# Side-chain swaps in an antibody Fv against a bacterial DUF4926 protein

The binder covers a patch of strands on a bacterial DUF4926 domain-containing protein, along with an adjoining loop and the edge of a helix. This surface mixes acidic side chains with aromatic and aliphatic ones.

Target sequence: MFKELDIAVLRRDVPEHDLKSGDIGAIVHCYDVGEMYEVEFVDAGGKTVALLTLGAADIRAMDGSEILHVRGLEKAAA

Starting Fv: VH: QVQLVQSGAEVKKPGSSVKVSCKASGGIFSNYAISWVRQAPGQGLEWMGGIFVSRSTTNYAQKFQGRVTITADESTSTAYMELSSLRSEDTAVYYCARSDGPRSPLEFWGQGTLVTVSS VL: DIVMTQSPDSLAVSLGERATINCKSSQSVFDTSLNINFLAWYQQKPGQPPKLLIYWASKRASGVPDRFSGSGSGTDFTLTISSLQAEDVAVYYCQQTYSYVSTFGQGTKVEIK

Backbone model:
Amino acid sequence: MFKELDIAVLRRDVPEHDLKSGDIGAIVHCYDVGEMYEVEFVDAGGKTVALLTLGAADIRAMDGSEILHVRGLEKAAA
Amino acid sequence: QVQLVQSGAEVKKPGSSVKVSCKASGGIFSNYAISWVRQAPGQGLEWMGGIFVSRSTTNYAQKFQGRVTITADESTSTAYMELSSLRSEDTAVYYCARSDGPRSPLEFWGQGTLVTVSS
Amino acid sequence: DIVMTQSPDSLAVSLGERATINCKSSQSVFDTSLNINFLAWYQQKPGQPPKLLIYWASKRASGVPDRFSGSGSGTDFTLTISSLQAEDVAVYYCQQTYSYVSTFGQGTKVEIK
Repeated sequence: MFKELDIAVLRRDVPEHDLKSGDIGAIVHCYDVGEMYEVEFVDAGGKTVALLTLGAADIRAMDGSEILHVRGLEKAAA
Repeated sequence: QVQLVQSGAEVKKPGSSVKVSCKASGGIFSNYAISWVRQAPGQGLEWMGGIFVSRSTTNYAQKFQGRVTITADESTSTAYMELSSLRSEDTAVYYCARSDGPRSPLEFWGQGTLVTVSS
Repeated sequence: DIVMTQSPDSLAVSLGERATINCKSSQSVFDTSLNINFLAWYQQKPGQPPKLLIYWASKRASGVPDRFSGSGSGTDFTLTISSLQAEDVAVYYCQQTYSYVSTFGQGTKVEIK
């Protein structure tokens, strides 16, 4: 179970938002029912790339044995 | 006890603006989304827009884009809806409603605020 | 915006009989990842705010009698009142919350025949 302000790691690609498995976001809302969350993904400049509704199967906690990595964004889809 | 209490009825002239308030109690206000839904006499429900309070993220129905502004004041647990450039067809009861988040159903509703637009 | 279309616009049903209301969305409101249909049903009696009946297409809200049930998935949804009671005379609305821009159906008036 995630809590607000937790870091979440995306488990799958979300191509309509140029997001890929391994991208990190922040939990900005936990819904009262189910394992359902609003997750915000931002670029390094602080611009919101996406705000998505994701389930527990779509995200995981960061492992303490992981090294943070940057990924360049492709052109945003219109 | 979840309760949404709206400001009182208003009579407005065409071309003016109206701002309706919605004071929420019960739970932590910032955890919720507040939607505004209107209903013209004898007509159905019309979703106007909503705000996800903690992020101040707003979404508006295309029909109202540019005329409606929805805000929230966490310190007073109050949401506001302002509709500008009023016309007679804006005469309606305006409801606020609270949901668990921006994509949740509207579980709790205010009592409604009648706004009458007439010359 | 996603368009929600209800049918019929009005319905007259004898006391104790089944009432069936349909709602169709212009695009799917089913999220395959969450396994949720973002579809709710509301009841509104004259002079009152709407009341939530059903959410996620089929789950009854707290305090809603079990004669109310919801079914369907994707674009086609049904609200069923299995044995109409006098207090069920109202206008019923479907709503999608799949998009952050939500929309209601036009409403279905249910009356006693």

All structures and binding effects here come from computation, not measurement. Binder residues carry H: (heavy chain) or L: (light chain), and target residues have no prefix. Numbering is sequential along each chain.

## H:D100A

In CDR-H3, H:D100 hydrogen-bonds to H29 through its backbone, lies against Y31 and D32, and bonds to the D32 backbone despite the nearby like charge. With alanine, predicted binding is far weaker than in the starting design, which remains the running best. The candidate cannot be placed reliably, suggesting that a methyl group is no substitute for a polar side chain here.

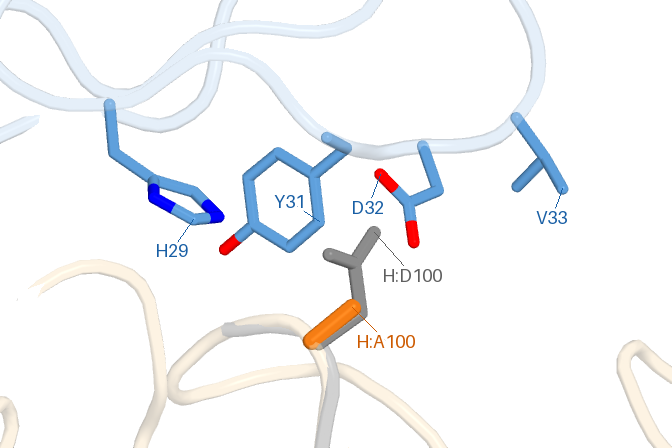
H:D100A laid onto the earlier pose, with the old side chain gray, the new one orange, and target H29, Y31, D32 and V33 blue. These views use one predicted model apiece and draw its polar contacts as dashes; the text goes by what most predictions agree on, which may be fewer bonds.

## H:T57F

H:T57, in CDR-H2, has no lasting contact with the target. The swap gives a predicted affinity gain and becomes the running best. Phenylalanine rests against L51, probably burying more hydrophobic surface, although H:D100 stops packing against D32.

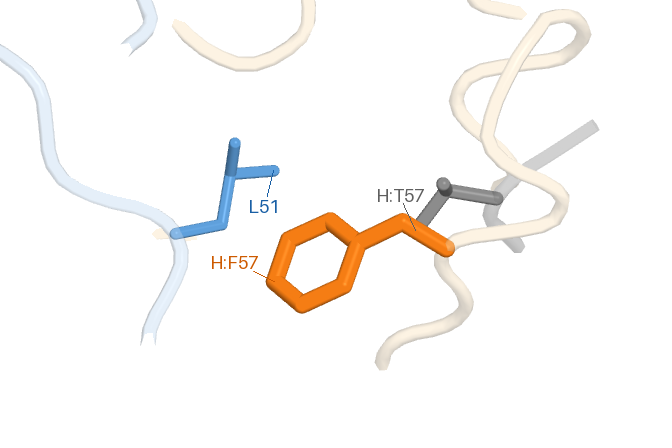
H:T57F with target L51.

## H:G101I

H:G101, in CDR-H3, only grazes H29 and Y31. Isoleucine appears to impair modelled binding severely and is dropped. No dependable pose emerges; the loop may need glycine's small size or backbone freedom.

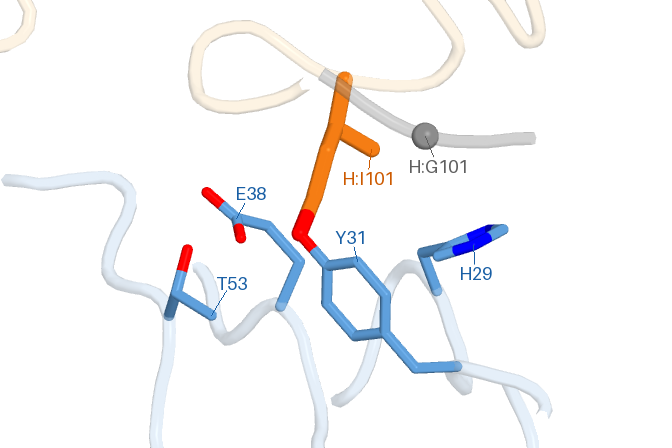
H:G101I with target H29, Y31, E38 and T53.

## H:R103K

H:R103, in CDR-H3, bonds to Y31 through its backbone and both touches and hydrogen-bonds to T53. Per the model, binding moves upward with lysine, which is carried forward. Lysine keeps those contacts and adds packing against Y31. Its slimmer tip may fit better while preserving a positive charge on this acidic surface.

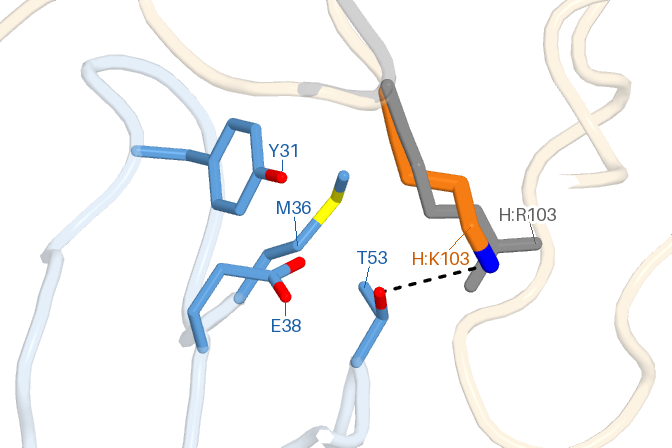
H:R103K with target Y31, M36, E38 and T53.

## H:P102D/H:S104M/L:S33K

In CDR-H3, H:P102 sits against E38 and H:S104 brushes Y31, while L:S33 in CDR-L1 hydrogen-bonds to D58. Computed target engagement is reduced relative to the running best, and none of the swaps is kept.

H:M104 packs against Y31, and L:K33 forms a salt bridge with D58 but nears the positive R12. H:D102 gains a backbone bond to Y31 while setting its charge beside E38, and H:D100 and H:K103 lose their bonds to D32 and Y31, respectively. Repulsion and a shifted loop are plausible causes, though no swap is isolated.

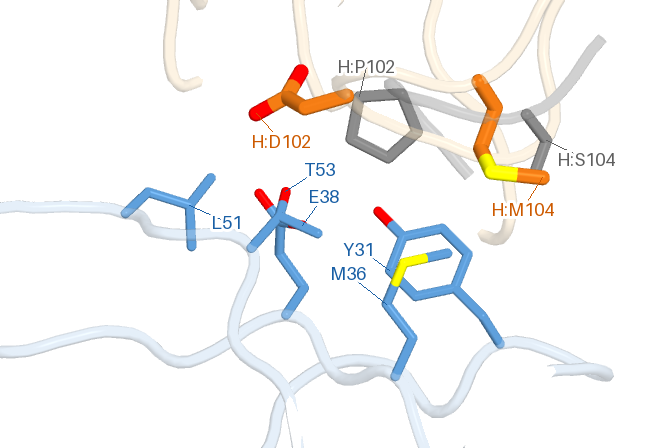
H:P102D/H:S104M with target Y31, M36, E38, L51 and T53.

## H:P102V

This candidate changes only the proline that lies against E38. Predicted affinity is greatly reduced, so proline stays. Valine touches L51 instead, and H:K103 loses its Y31 contacts and its hydrogen bond to T53. The proline ring probably holds the loop in a shape that positions the lysine.

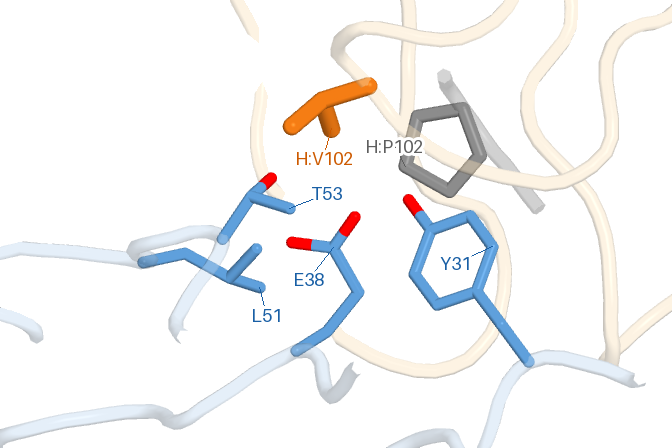
H:P102V with target Y31, E38, L51 and T53.

## H:K103Q

H:K103 packs against and hydrogen-bonds to both Y31 and T53. With glutamine, modelled binding is far weaker than in the running best, and lysine stays. The candidate has no trustworthy pose. Glutamine can still form hydrogen bonds, so the missing charge or shorter reach may be responsible.

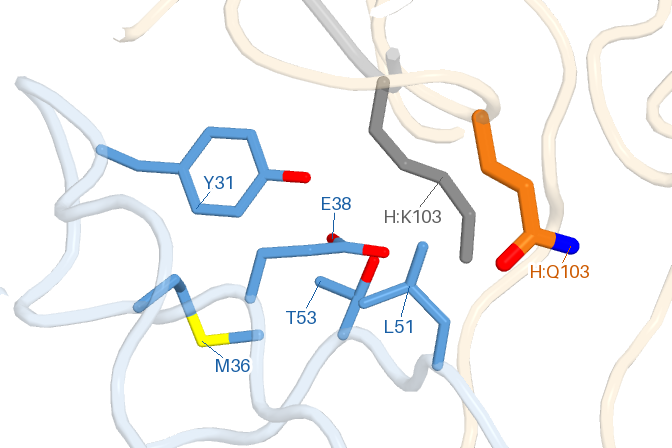
H:K103Q with target Y31, M36, E38, L51 and T53.

## H:N31K/H:A33T/H:F57R

In CDR-H1, H:N31 skims E4 and H29 and H:A33 makes no steady contact; H:F57 rests on L51. The result is approximate parity in predicted affinity, and the running best stands. H:K31 makes a backbone bond to H29, H:T33 remains unengaged, H:R57 still covers L51, and H:F52 gains contact with E38 and L51. The swaps may each be neutral, or their effects may cancel.

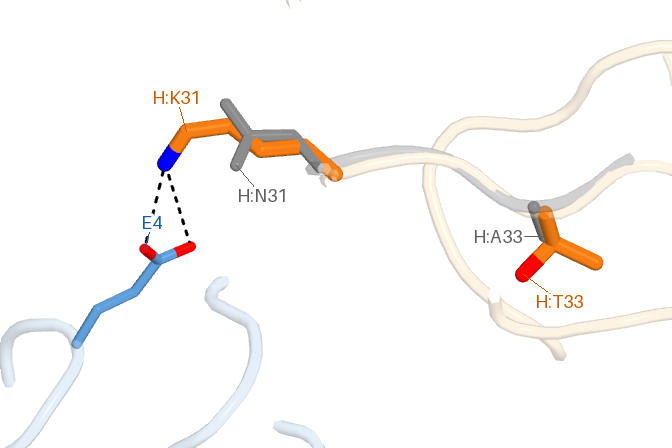
H:N31K/H:A33T with target E4.

## H:D100H

H:D100 bonds to H29 and the D32 backbone, close to the D32 charge. Histidine appears to have little effect on computed binding and is not adopted. It keeps the backbone bond to H29, adds another hydrogen bond there and leans on Y31 and D32. These gains may be offset by losing the D32 bond and the packing of H:K103 against Y31.

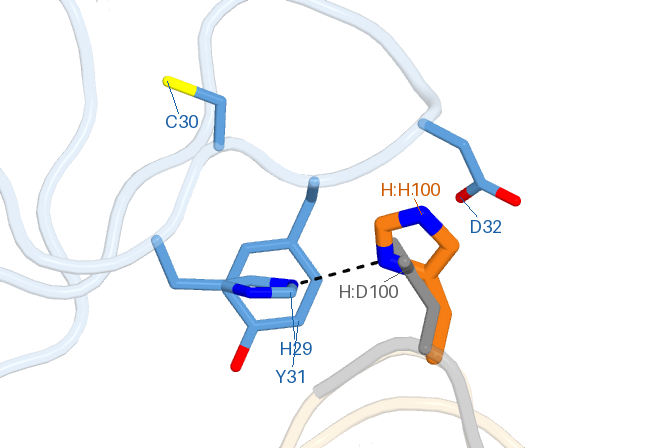
H:D100H with target H29, C30, Y31 and D32.

## H:D100E

The same aspartate, bonded to H29 and D32, is lengthened by one carbon. Per the model, binding moves downward, and the swap is dropped. Glutamate retains both bonds and packs against Y31 and D32. Pressing a larger acid against D32 may cost more than the packing returns.

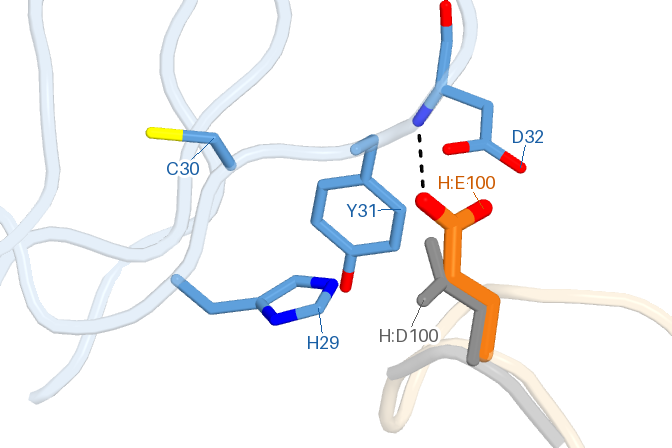
H:D100E with target H29, C30, Y31 and D32.

## H:N31K/H:F57R/H:K103R

H:N31 lightly touches E4 and H29, H:F57 covers L51, and H:K103 holds Y31 and T53. Predicted engagement is sharply reduced, leaving the running best in place.

H:K31 engages H29 and forms a salt bridge with D32, H:R57 stays on L51, and H:R103 lacks lysine's packing against Y31. The earlier H:R103K result suggests that the reversal contributes, but the contacts do not explain so large a loss.

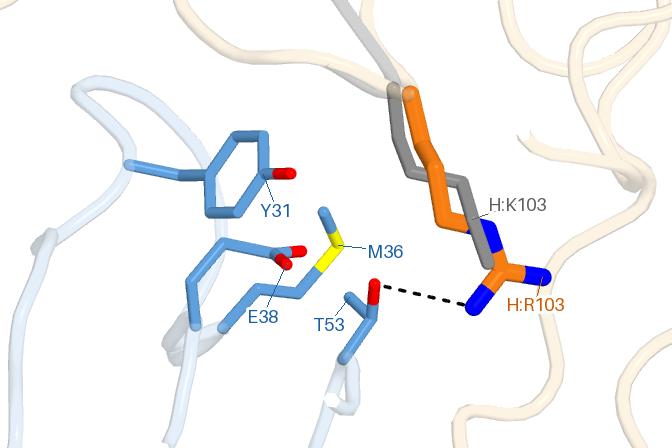
The H:K103R swap of this candidate with target Y31, M36, E38 and T53.

## H:N31D

An acid replaces the asparagine that grazes E4 and H29. Predicted affinity is essentially unchanged, and the swap is not kept. Aspartate sits near the like-charged E4, perhaps too loosely for repulsion to matter.

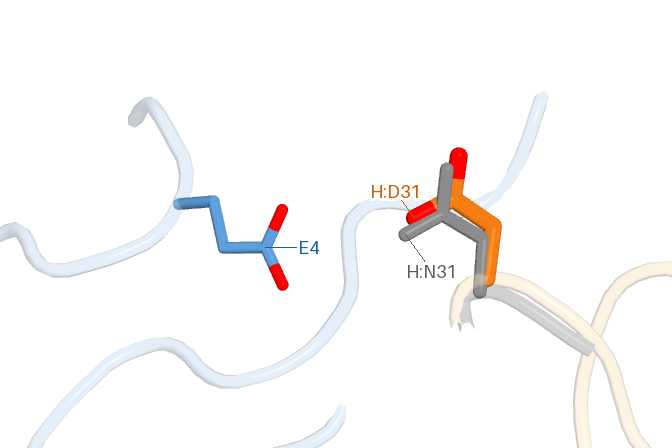
H:N31D with target E4.

## H:N31K/H:D100N/L:L34I

H:N31 skims E4 and H29, H:D100 bonds to H29 and the backbone of the acidic D32, and L:L34 in CDR-L1 lies against M36 and G55. In this candidate, predicted binding is stronger than in the running best, and all three swaps are carried forward.

H:K31 remains marginal. H:N100 keeps the backbone bond to H29 while shedding both the bond and the charge conflict with D32. L:I34 fits against M36, T53 and L54, and H:F52 reaches L51. Less repulsion and better strand packing are both plausible, but no single swap can be credited.

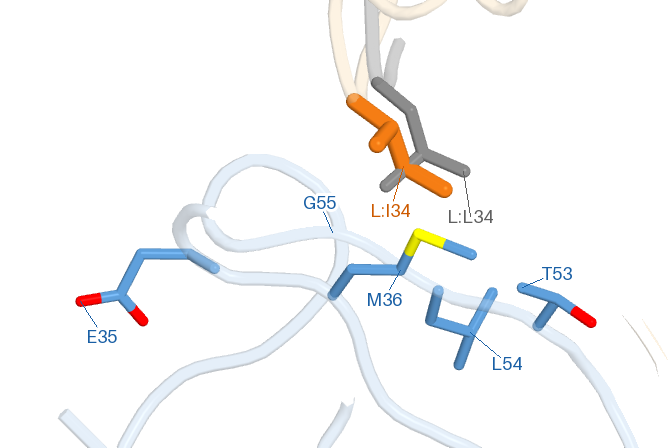
L:L34I with target E35, M36, T53, L54 and G55.

## H:R55K

H:R55, in CDR-H2, rests on V28 and forms a salt bridge with E40. The swap gives near parity in predicted affinity, so arginine stays. Lysine makes the same contacts, suggesting that either long, positive side chain serves.

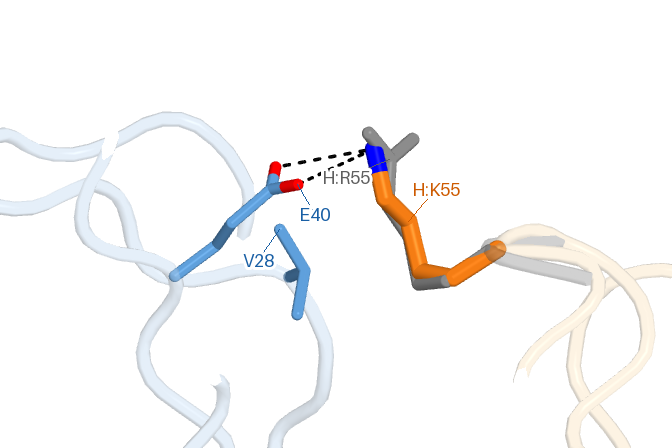
H:R55K with target V28 and E40.

## H:K103R

Arginine alone now replaces the lysine that engages Y31 and T53. It appears to impair modelled binding and is dropped. Arginine makes the same kinds of contact, so these do not explain the loss, but the preference for lysine matches the H:R103K result.

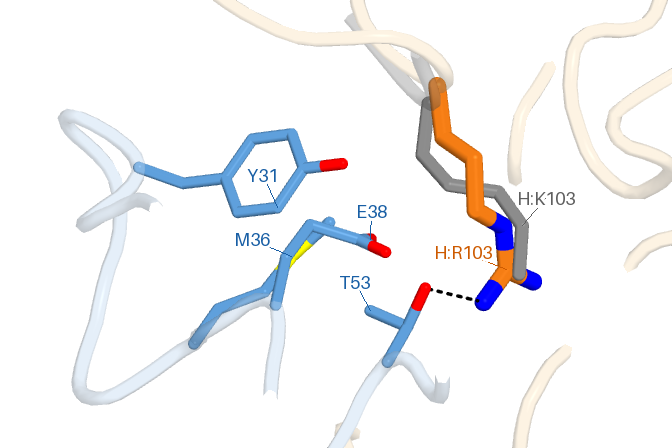
H:K103R with target Y31, M36, E38 and T53.

## H:G101R

A long, positive side chain replaces the glycine that brushes H29 and Y31. Computed engagement is greatly reduced, and glycine stays. As with isoleucine, no reliable pose is found. Similar losses from such different side chains point to space or backbone geometry as the likely constraint.

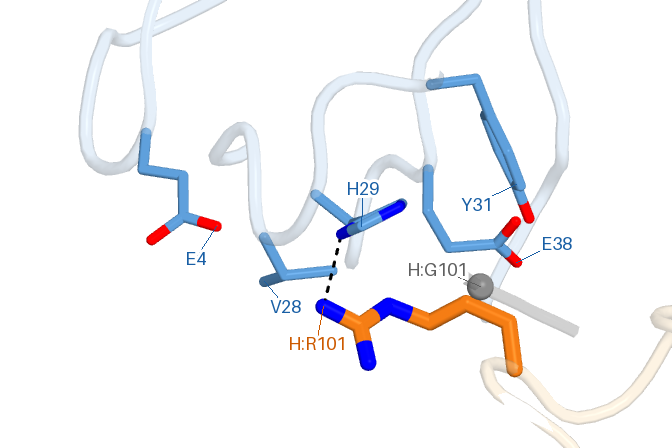
H:G101R with target E4, V28, H29, Y31 and E38.

## H:K103M

An uncharged chain of similar length replaces the lysine bonded to Y31 and T53. Per the model, binding moves steeply downward, and lysine stays. Methionine touches L52 instead, while L:I34 loses T53 and L:I36 loses V33. Together with the glutamine result, this suggests that the charged tip helps anchor the pose.

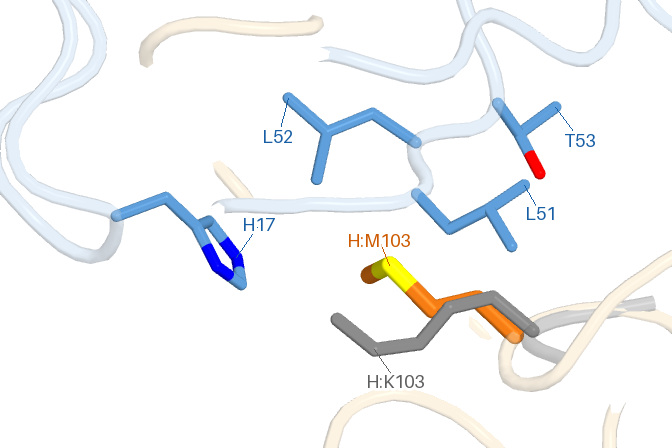
H:K103M, with the old binder laid onto the new pose, beside target H17, L51, L52 and T53.

## H:P102I

A branched hydrophobic residue replaces the proline against E38. Predicted affinity is greatly reduced, and the swap is dropped. Isoleucine still touches E38 and adds a backbone bond to Y31, but H:F52 leaves L51 and H:K103 loses its hydrogen bond to T53. Valine breaks that same bond, supporting a loop-shaping role for proline.

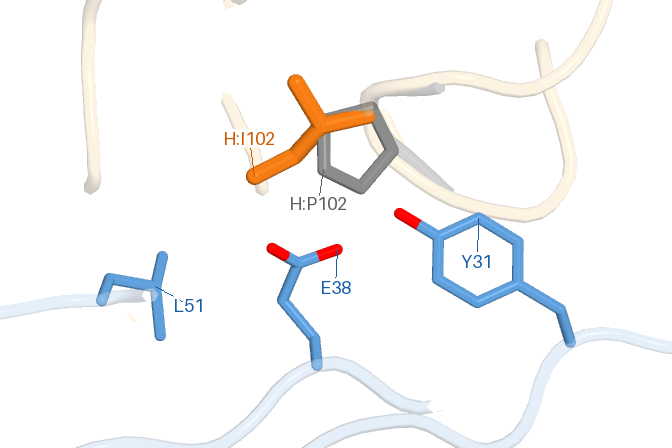
H:P102I with target Y31, E38 and L51.

## H:N31K/H:T57F/H:D100N/H:R103K/L:L34I

These accumulated swaps make the best design overall. It is predicted to bind far better than the start, with a confidently modelled interface.

Final Fv: VH: QVQLVQSGAEVKKPGSSVKVSCKASGGIFSKYAISWVRQAPGQGLEWMGGIFVSRSFTNYAQKFQGRVTITADESTSTAYMELSSLRSEDTAVYYCARSNGPKSPLEFWGQGTLVTVSS VL: DIVMTQSPDSLAVSLGERATINCKSSQSVFDTSININFLAWYQQKPGQPPKLLIYWASKRASGVPDRFSGSGSGTDFTLTISSLQAEDVAVYYCQQTYSYVSTFGQGTKVEIK

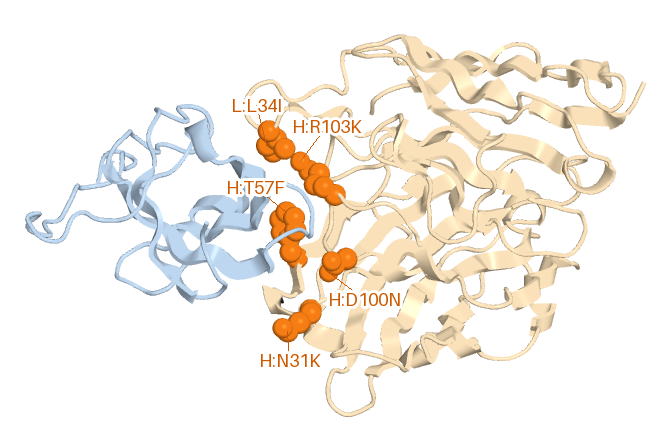
The whole final complex, with the target pale blue, the binder pale orange and side chains that differ from the start as orange spheres.

## What the predictions favor

The predictions favor a precisely shaped CDR-H3 against H29, Y31, E38 and T53, with glycine at H:101, proline at H:102 and lysine at H:103. Arginine is second best at H:103, and the neutral replacements tried cost far more. H:100 suits a polar residue but needs no charge: histidine matches aspartate, and asparagine belongs to an improved combination.

Around this core, the models favor phenylalanine at H:57 over L51 and either arginine or lysine at H:55 beside E40. H:F52 adds aromatic packing, L:Y100 hydrogen-bonds to E38 and T53, and L:S33 bonds to D58. Hydrophobic L:I34, L:I36, L:F38 and L:W56 cover M36 and V33, while H:31 appears tolerant of either charge.

The predictions argue against alanine or glutamate at H:100, bulk at H:101, replacing H:P102 and removing the charge at H:103. New contacts elsewhere do not make up for disturbing that loop in these candidates.